# Designing a minibinder against archaeal MoaC

A phenylalanine that offers its backbone for strand pairing marks this site on MoaC, an archaeal cyclic pyranopterin monophosphate synthase. Beside its strand lies a helix bearing hydrophobic side chains, with charged residues around the margins.

Target sequence: MENSKISMVDISEKKEIQRTAIAEGRIFLKKNTIEQIRSKIIKKGDVLINAQLSAINAIKKTPELIFLAHPIPISNVNVEFDINEDKSFIKTTVSVKSIAKTGVELEAILGVQIALLTIWDMTKYLEKDEMGQYPSTKITDIVVLKKIKENI

Starting binder sequence: GSSSSSLSPGSETYRMTYNAITNEFEYPMITSSDSEEEKKIKKQSQKNFEKGAKEFKEQQEREKKQ

Structure prediction before any mutation:
Amino acid sequence: MENSKISMVDISEKKEIQRTAIAEGRIFLKKNTIEQIRSKIIKKGDVLINAQLSAINAIKKTPELIFLAHPIPISNVNVEFDINEDKSFIKTTVSVKSIAKTGVELEAILGVQIALLTIWDMTKYLEKDEMGQYPSTKITDIVVLKKIKENI
Amino acid sequence: GSSSSSLSPGSETYRMTYNAITNEFEYPMITSSDSEEEKKIKKQSQKNFEKGAKEFKEQQEREKKQ
């Protein structure tokens, strides 16, 4: 009889190599909200810096948040925003590096999501309509762009 | 569509790098012909970054003792 218990994948025999994962995602905001982010006048504080720090923190805590994720020693995190006023979105790109036995795409994806969620939280007072709804605000297009394995 | 008159001039890139081995942050202030006003905004951003990075490091040290 097969054992159907939930468990982590066994990676004990895998070689530790340099692994990089790059993920991205977008948040759509009103143009006025994007303008205020660029001008650093959001009352809750510096939106992009807070989002970057929150993403880095979440990445380091990935196994606490995703039950079956392996604890992976993170070596480097890059969090980048590209603001597109014409199309009314902010794109977040997160790159995570580790020397590990498994990939870090979960960390990269989580970082993107937490960065975008932080932007949402800090700007929601500008995004709500009179009924407290979010008619224009959307987080979308979260993808893994690239996974890289390098022998060293 | 009637709101095409408020088109923005383009995109800007903001990057933070965290080295988890040294527990150090980099927040390069990319300069591309910054005006005096933009320089003031970036100085405030640098102060905000330094404050947040310090608190982040302190939080991590407390968690290591758990």

The 66-residue binder lays its first strand along target V77, V79, F81 and I83, while its second strand and helix meet the target's helical surface. All structures and outcomes here are computed, and none has been measured. Each variant mutates the parent sequence, meaning the best binder so far.

## 1. Positions 12, 19 and 41

The mutations are E to I at position 12, N to S at position 19 and I to Y at position 41. On the binder's first strand, E12 forms a salt bridge with target R38 and pairs with I83, while N19 grazes target S75 and N76. Binder I41, in the helix, rests against target K40.

Predicted affinity is essentially unchanged, so the parent sequence stays. Y41 adds contact with R38 and a hydrogen bond to K40, but I12 loses the salt bridge and pairing, so the effects may cancel.

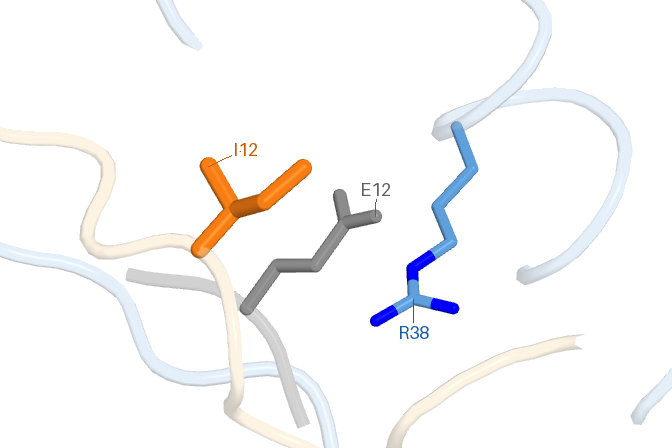
E to I at position 12 near target R38, with the old side chain gray, the new one orange and target residues blue. Here and below, any dashes link polar atoms that lie close in one sampled model; the text follows the consensus of the predictions, so the two can differ.

## 2. Positions 8 and 12

This variant has S to G at position 8 and E to L at position 12. Loop residue S8 brushes target D86, and E12 engages target R38 and I83.

The result is a predicted gain, and both mutations carry forward. G8 has no lasting contact and L12 only skims target R38 and F81, but binder Y14 now packs against F81. The strand may settle better, although the contacts do not clearly explain the gain.

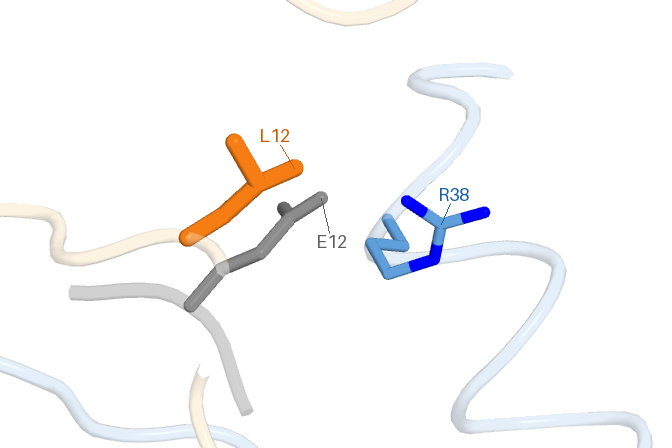
E to L at position 12, beside target R38.

## 3. Positions 9, 41 and 60

P to T at position 9 comes with I to D at position 41 and Q to E at position 60. Loop residue P9 lies against target N84. From the helix, I41 grazes target R38 and K40, and Q60 grazes target K60.

Predicted affinity decreases, and the variant is dropped. D41 and E60 form salt bridges with K40 and K60, while T9 leaves N84. Exposed salt bridges often contribute little, perhaps too little to offset a looser loop.

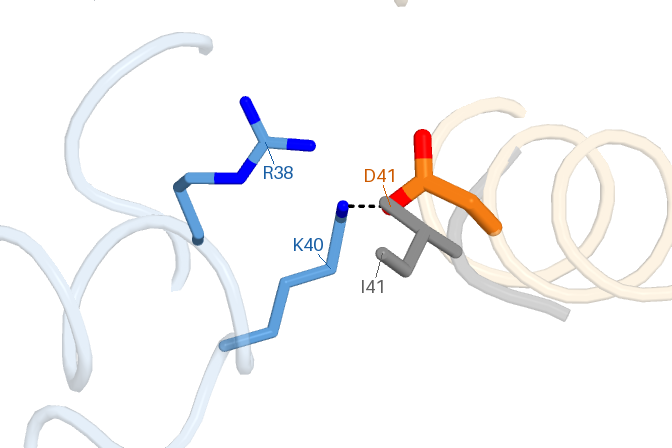
I to D at position 41, with target R38 and K40.

## 4. Positions 17, 18 and 60

The mutations are T to I at position 17, Y to L at position 18 and Q to E at position 60. Strand residue T17 hydrogen-bonds to target N78. Y18 covers target I56 and K60, hydrogen-bonds to K60 and pairs with V77, while Q60 only skims that lysine.

By the model, this variant is far less likely to bind, and it is discarded. It cannot be placed reliably, possibly because leucine lacks the tyrosine's reach and both strand mutations remove a hydroxyl.

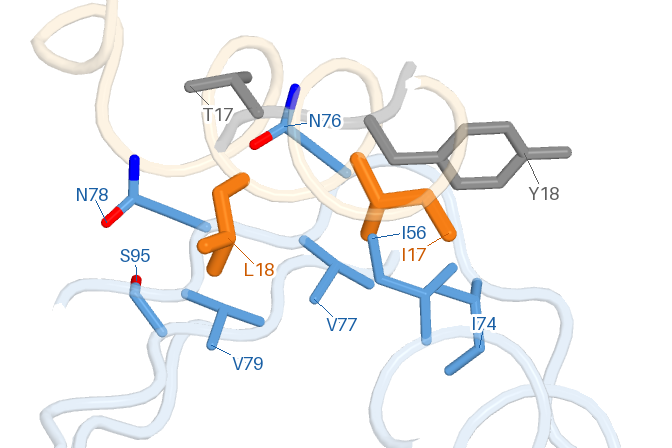
Y to L at position 18 and T to I at position 17, overlaid on the parent's pose near target I56, V77 and N78.

## 5. Positions 11 and 16

Here S to D at position 11 joins M to I at position 16. Loop residue S11 has no stable partner, whereas strand residue M16 pairs with target V79 and reaches I49, Q52, L53 and I56.

A large predicted loss leaves the parent sequence in place. The binder shifts, I16 makes only glancing contacts, and binder Y14 stops pairing with target F81. A shorter, β-branched side chain probably cannot reach the target helix as methionine does.

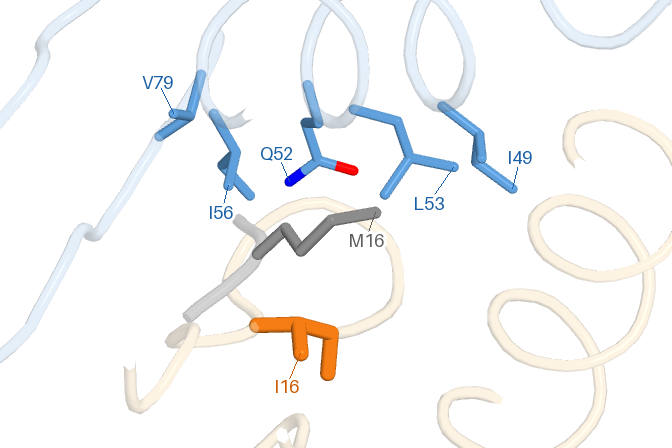
M to I at position 16, among target I49, Q52, L53, I56 and V79.

## 6. Positions 16 and 20

M to S at position 16 accompanies A to V at position 20. M16 spans the target's strand and helix, and loop residue A20 sits against target S75, bonding backbone to backbone.

The pair is expected to reduce affinity sharply and is not kept. No dependable bound arrangement emerges. Serine probably leaves the methionine's hydrophobic seat empty, and valine may crowd the loop.

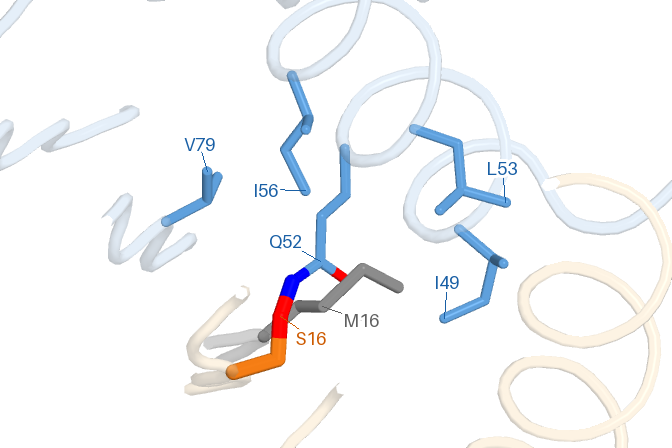
M to S at position 16, with target I49, Q52, L53, I56 and V79.

## 7. Positions 16 and 20 again

This variant combines M to I at position 16 with A to P at position 20, replacing the residues that meet the target helix and S75.

Predicted affinity falls steeply, and the parent sequence stands. The binder's placement is uncertain. Proline has no backbone NH and restricts the loop, which could disturb pairing with S75 and compound the loss of methionine.

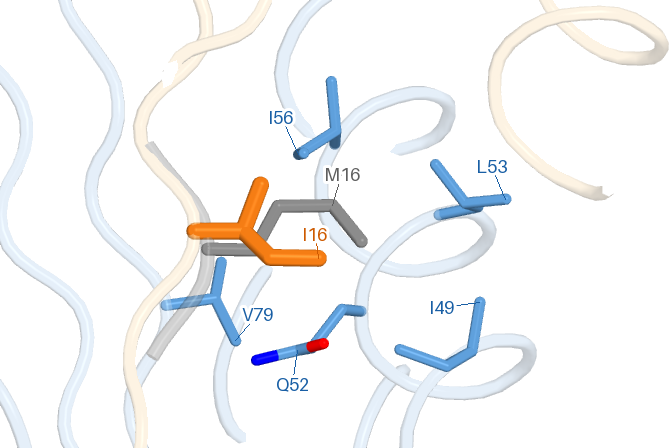
M to I at position 16, near target I49, Q52, L53, I56 and V79.

## 8. Positions 20, 27 and 63

The mutations are A to G at position 20, Y to R at position 27 and E to I at position 63. A20 meets target S75, second-strand Y27 leans on target I49, and helical E63 forms a salt bridge with target K61.

Together they are predicted to weaken binding greatly and are dropped. With no trustworthy complex, a floppier loop, a charge beside I49 and the missing salt bridge all remain plausible causes.

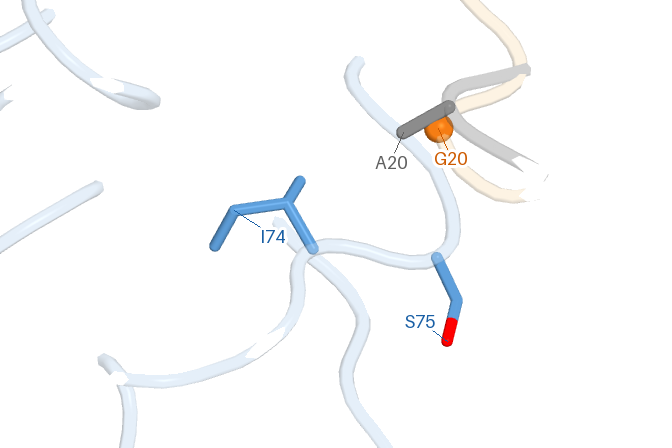
A to G at position 20, beside target I74 and S75.

## 9. Positions 10, 49 and 56

G to Y at position 10 comes with F to L at position 49 and F to R at position 56. Loop residue G10 brushes target D82. In the binder helix, F49 grazes target I49, and F56 covers target L53, I56 and N57.

The predicted loss is large, so nothing carries forward. The model settles on no reliable placement. Arginine may suit the hydrophobic L53 and I56 poorly, though its effect is not isolated.

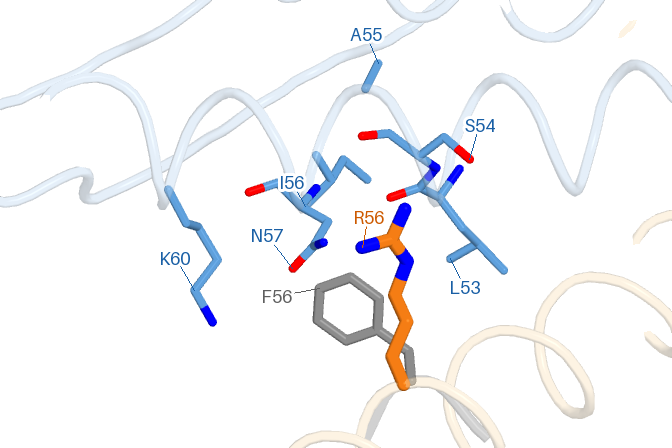
F to R at position 56, overlaid on the parent's pose near target L53, I56, N57 and K60.

## 10. Positions 27 and 52

This variant carries Y to N at position 27 and G to Y at position 52. Y27 contacts target I49, and helical G52 scarcely reaches target L53.

Binding is less likely, by the model, and the parent sequence remains. Y52 covers target I49, N50 and L53 and hydrogen-bonds to N50, but both N27 and binder M16 lose hold of I49. The added packing may not repay those losses.

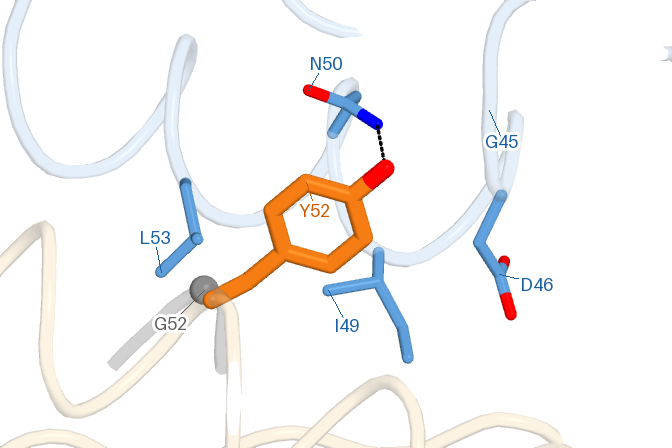
G to Y at position 52, with target I49, N50 and L53.

## 11. Positions 12, 14 and 18

The first strand takes L to V at position 12, Y to L at position 14 and Y to Q at position 18. L12 skims target R38 and F81. Y14 lies against target L48, F81 and I83, its backbone bonding to Q52 and F81. Y18 engages target I56, K60 and V77.

Predicted affinity decreases greatly, and the variant is set aside. Its bound geometry is unresolved. Removing both aromatic rings probably strips too much packing from the strand, but their shares cannot be separated.

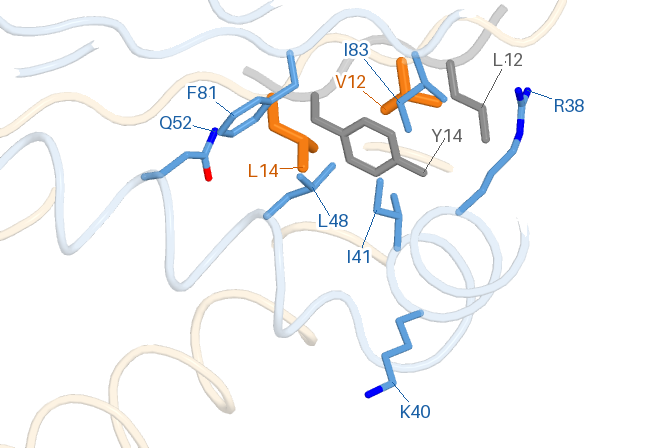
Y to L at position 14 and L to V at position 12, near target R38, L48, F81 and I83.

## 12. Positions 16 and 63

M to V at position 16 is paired with E to K at position 63. M16 nestles against the target helix, and E63 complements the charge of target K61.

This is expected to reduce affinity severely, and neither mutation stays. No credible complex results. Valine is probably too short, and lysine may repel K61.

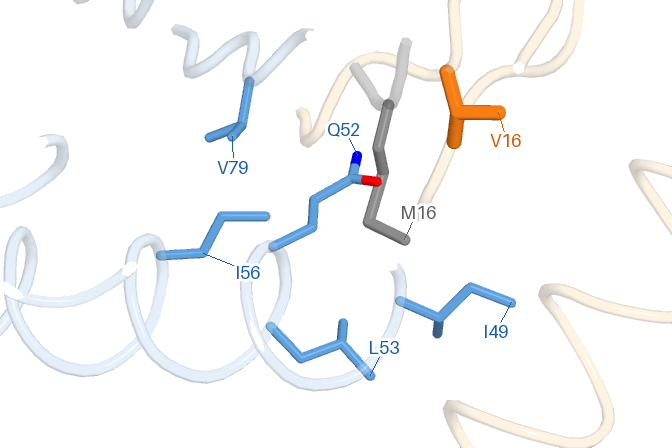
M to V at position 16, among target I49, Q52, L53, I56 and V79.

## 13. Positions 12, 16 and 25

The mutations are L to W at position 12, M to I at position 16 and F to Y at position 25. L12 lightly touches target R38 and F81, while M16 and second-strand F25 share target L53 and I56.

A large predicted loss rules the variant out, and its position on the target is uncertain. Isoleucine is again a suspect, though tryptophan's bulk or a hydroxyl in the hydrophobic patch could contribute.

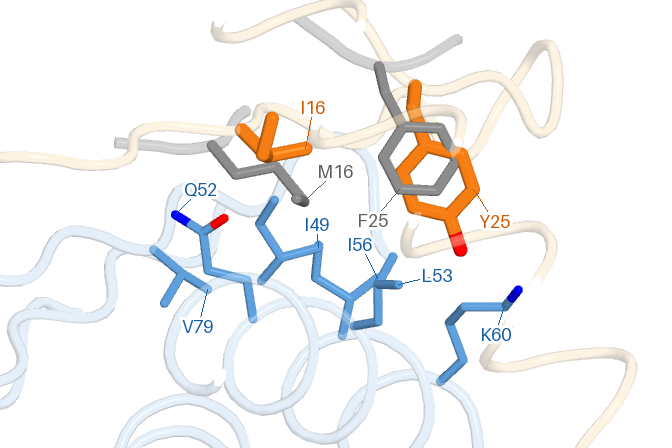
M to I at position 16 and F to Y at position 25, with target I49, L53, I56 and K60.

## 14. Positions 14 and 52

Y to S at position 14 comes with G to M at position 52. Y14 rests against target L48, F81 and I83, while G52 only grazes target L53.

Predicted affinity increases, making this the parent sequence. S14 keeps the F81 pairing and hydrogen-bonds to target Q52, and binder T13 now also pairs with F81. M52 covers target I49, N50 and L53. Flexible methionine may fill a gap between the helices while serine lets the strand adjust, but neither can be credited alone.

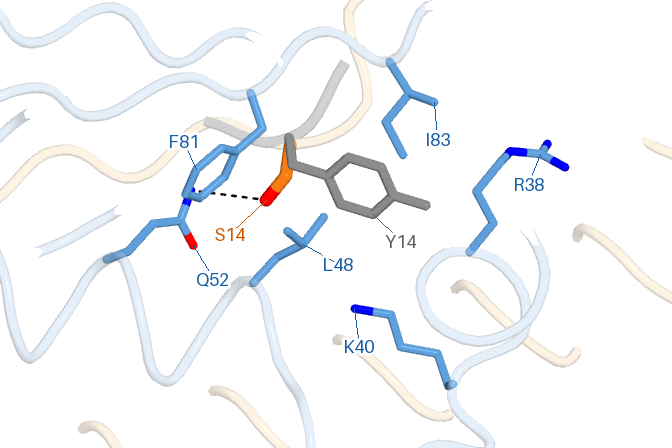
Y to S at position 14, near target L48, Q52, F81 and I83.

## 15. Positions 11, 16 and 65

This variant has S to D at position 11, M to I at position 16 and K to A at position 65. S11 now pairs with target I83, M16 retains its helix contacts, and helical K65 has no steady partner.

The combination is predicted to weaken binding substantially and is dropped. The binder shifts, with D11 against I83. I16 still pairs with target V79 and contacts Q52 but loses I49, L53 and I56, again suggesting inadequate reach.

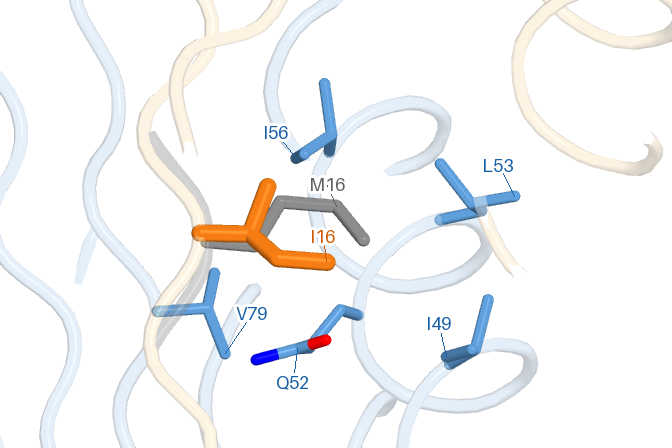
M to I at position 16, beside target I49, Q52, L53, I56 and V79.

## 16. Positions 11 and 45

S to D at position 11 accompanies S to A at position 45. S11 bonds to the backbone of target I83, and helical S45 hydrogen-bonds to target K40.

The model finds this variant much less likely to bind, so the parent sequence holds. No reliable structure explains why. Losing the K40 bond may matter, as may adding a negative charge near target D82, E85 and D86.

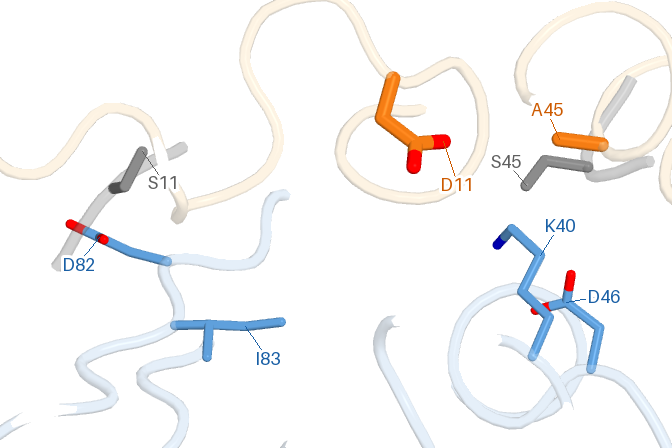
S to A at position 45 and S to D at position 11, with target K40, D46, D82 and I83.

## 17. Positions 11, 13 and 28

The mutations are S to D at position 11, T to R at position 13 and P to E at position 28. S11 pairs with target I83, T13 pairs with target F81 and contacts I83, and second-strand P28 has no lasting contact.

They are expected to enhance affinity, and all are kept. R13 forms salt bridges with target E80 and D82, D11 hydrogen-bonds to the backbone of target E85, and binder L12 takes over the I83 pairing. E28 finds no steady partner. Arginine plausibly complements the acidic strand and may make D11 tolerable, although no variant isolates it.

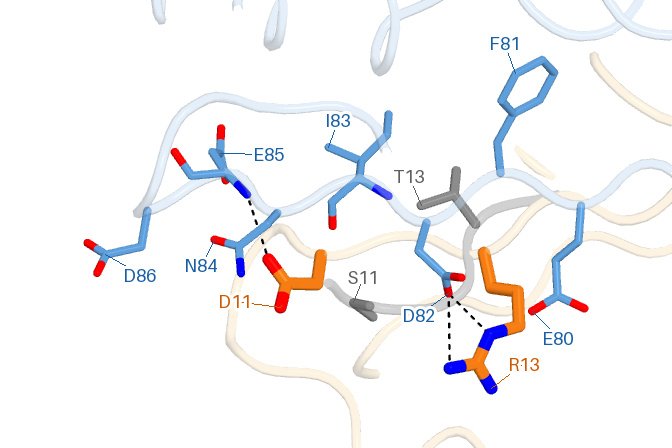
T to R at position 13 and S to D at position 11, along target E80, D82, I83 and E85.

## The final design and what the target wants

Variant 17 is the best overall, with a confidently modelled interface and a large predicted gain over the start. It carries G8, D11, L12, R13, S14, E28 and M52.

Final sequence: GSSSSSLGPGDLRSRMTYNAITNEFEYEMITSSDSEEEKKIKKQSQKNFEKMAKEFKEQQEREKKQ

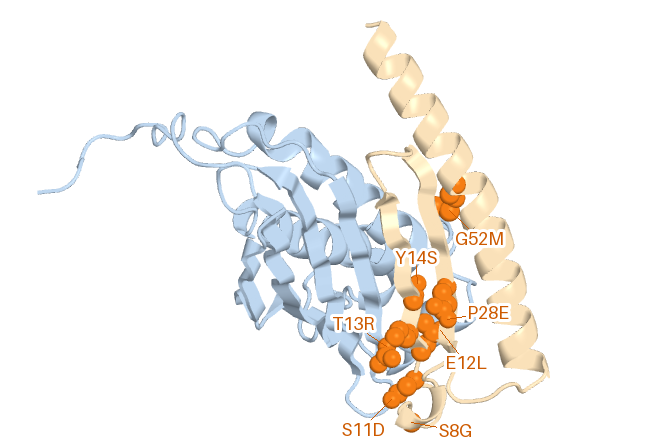
The final complex, with the target pale blue, the binder pale orange and side chains that differ from the start as orange spheres.

The predictions favor a binder whose positions 12, 14, 16, 18 and 20 pair with the backbone of target I83, F81, V79, V77 and S75. Position 16 appears to need a long, unbranched hydrophobic side chain: every variant replacing methionine shows a large predicted loss, though always alongside other mutations. Tyrosine at 18 and alanine at 20 seem worth keeping, whereas 14 can be small and polar, at least alongside M52.

Over target I49, L53 and I56, the favored designs place hydrophobic binder residues F25, Y27, M52 and F56. At the margins they match polar partners, with binder R13 facing target E80 and D82, binder S45 bonding to target K40, and binder E63 facing target K61.

The predictions argue against short or β-branched residues at 16, against replacing the aromatics at 18, 27 or 56 with polar or charged side chains, and against relying on added peripheral salt bridges. Aspartate at 11 depends on context and is favored here only together with R13 and E28.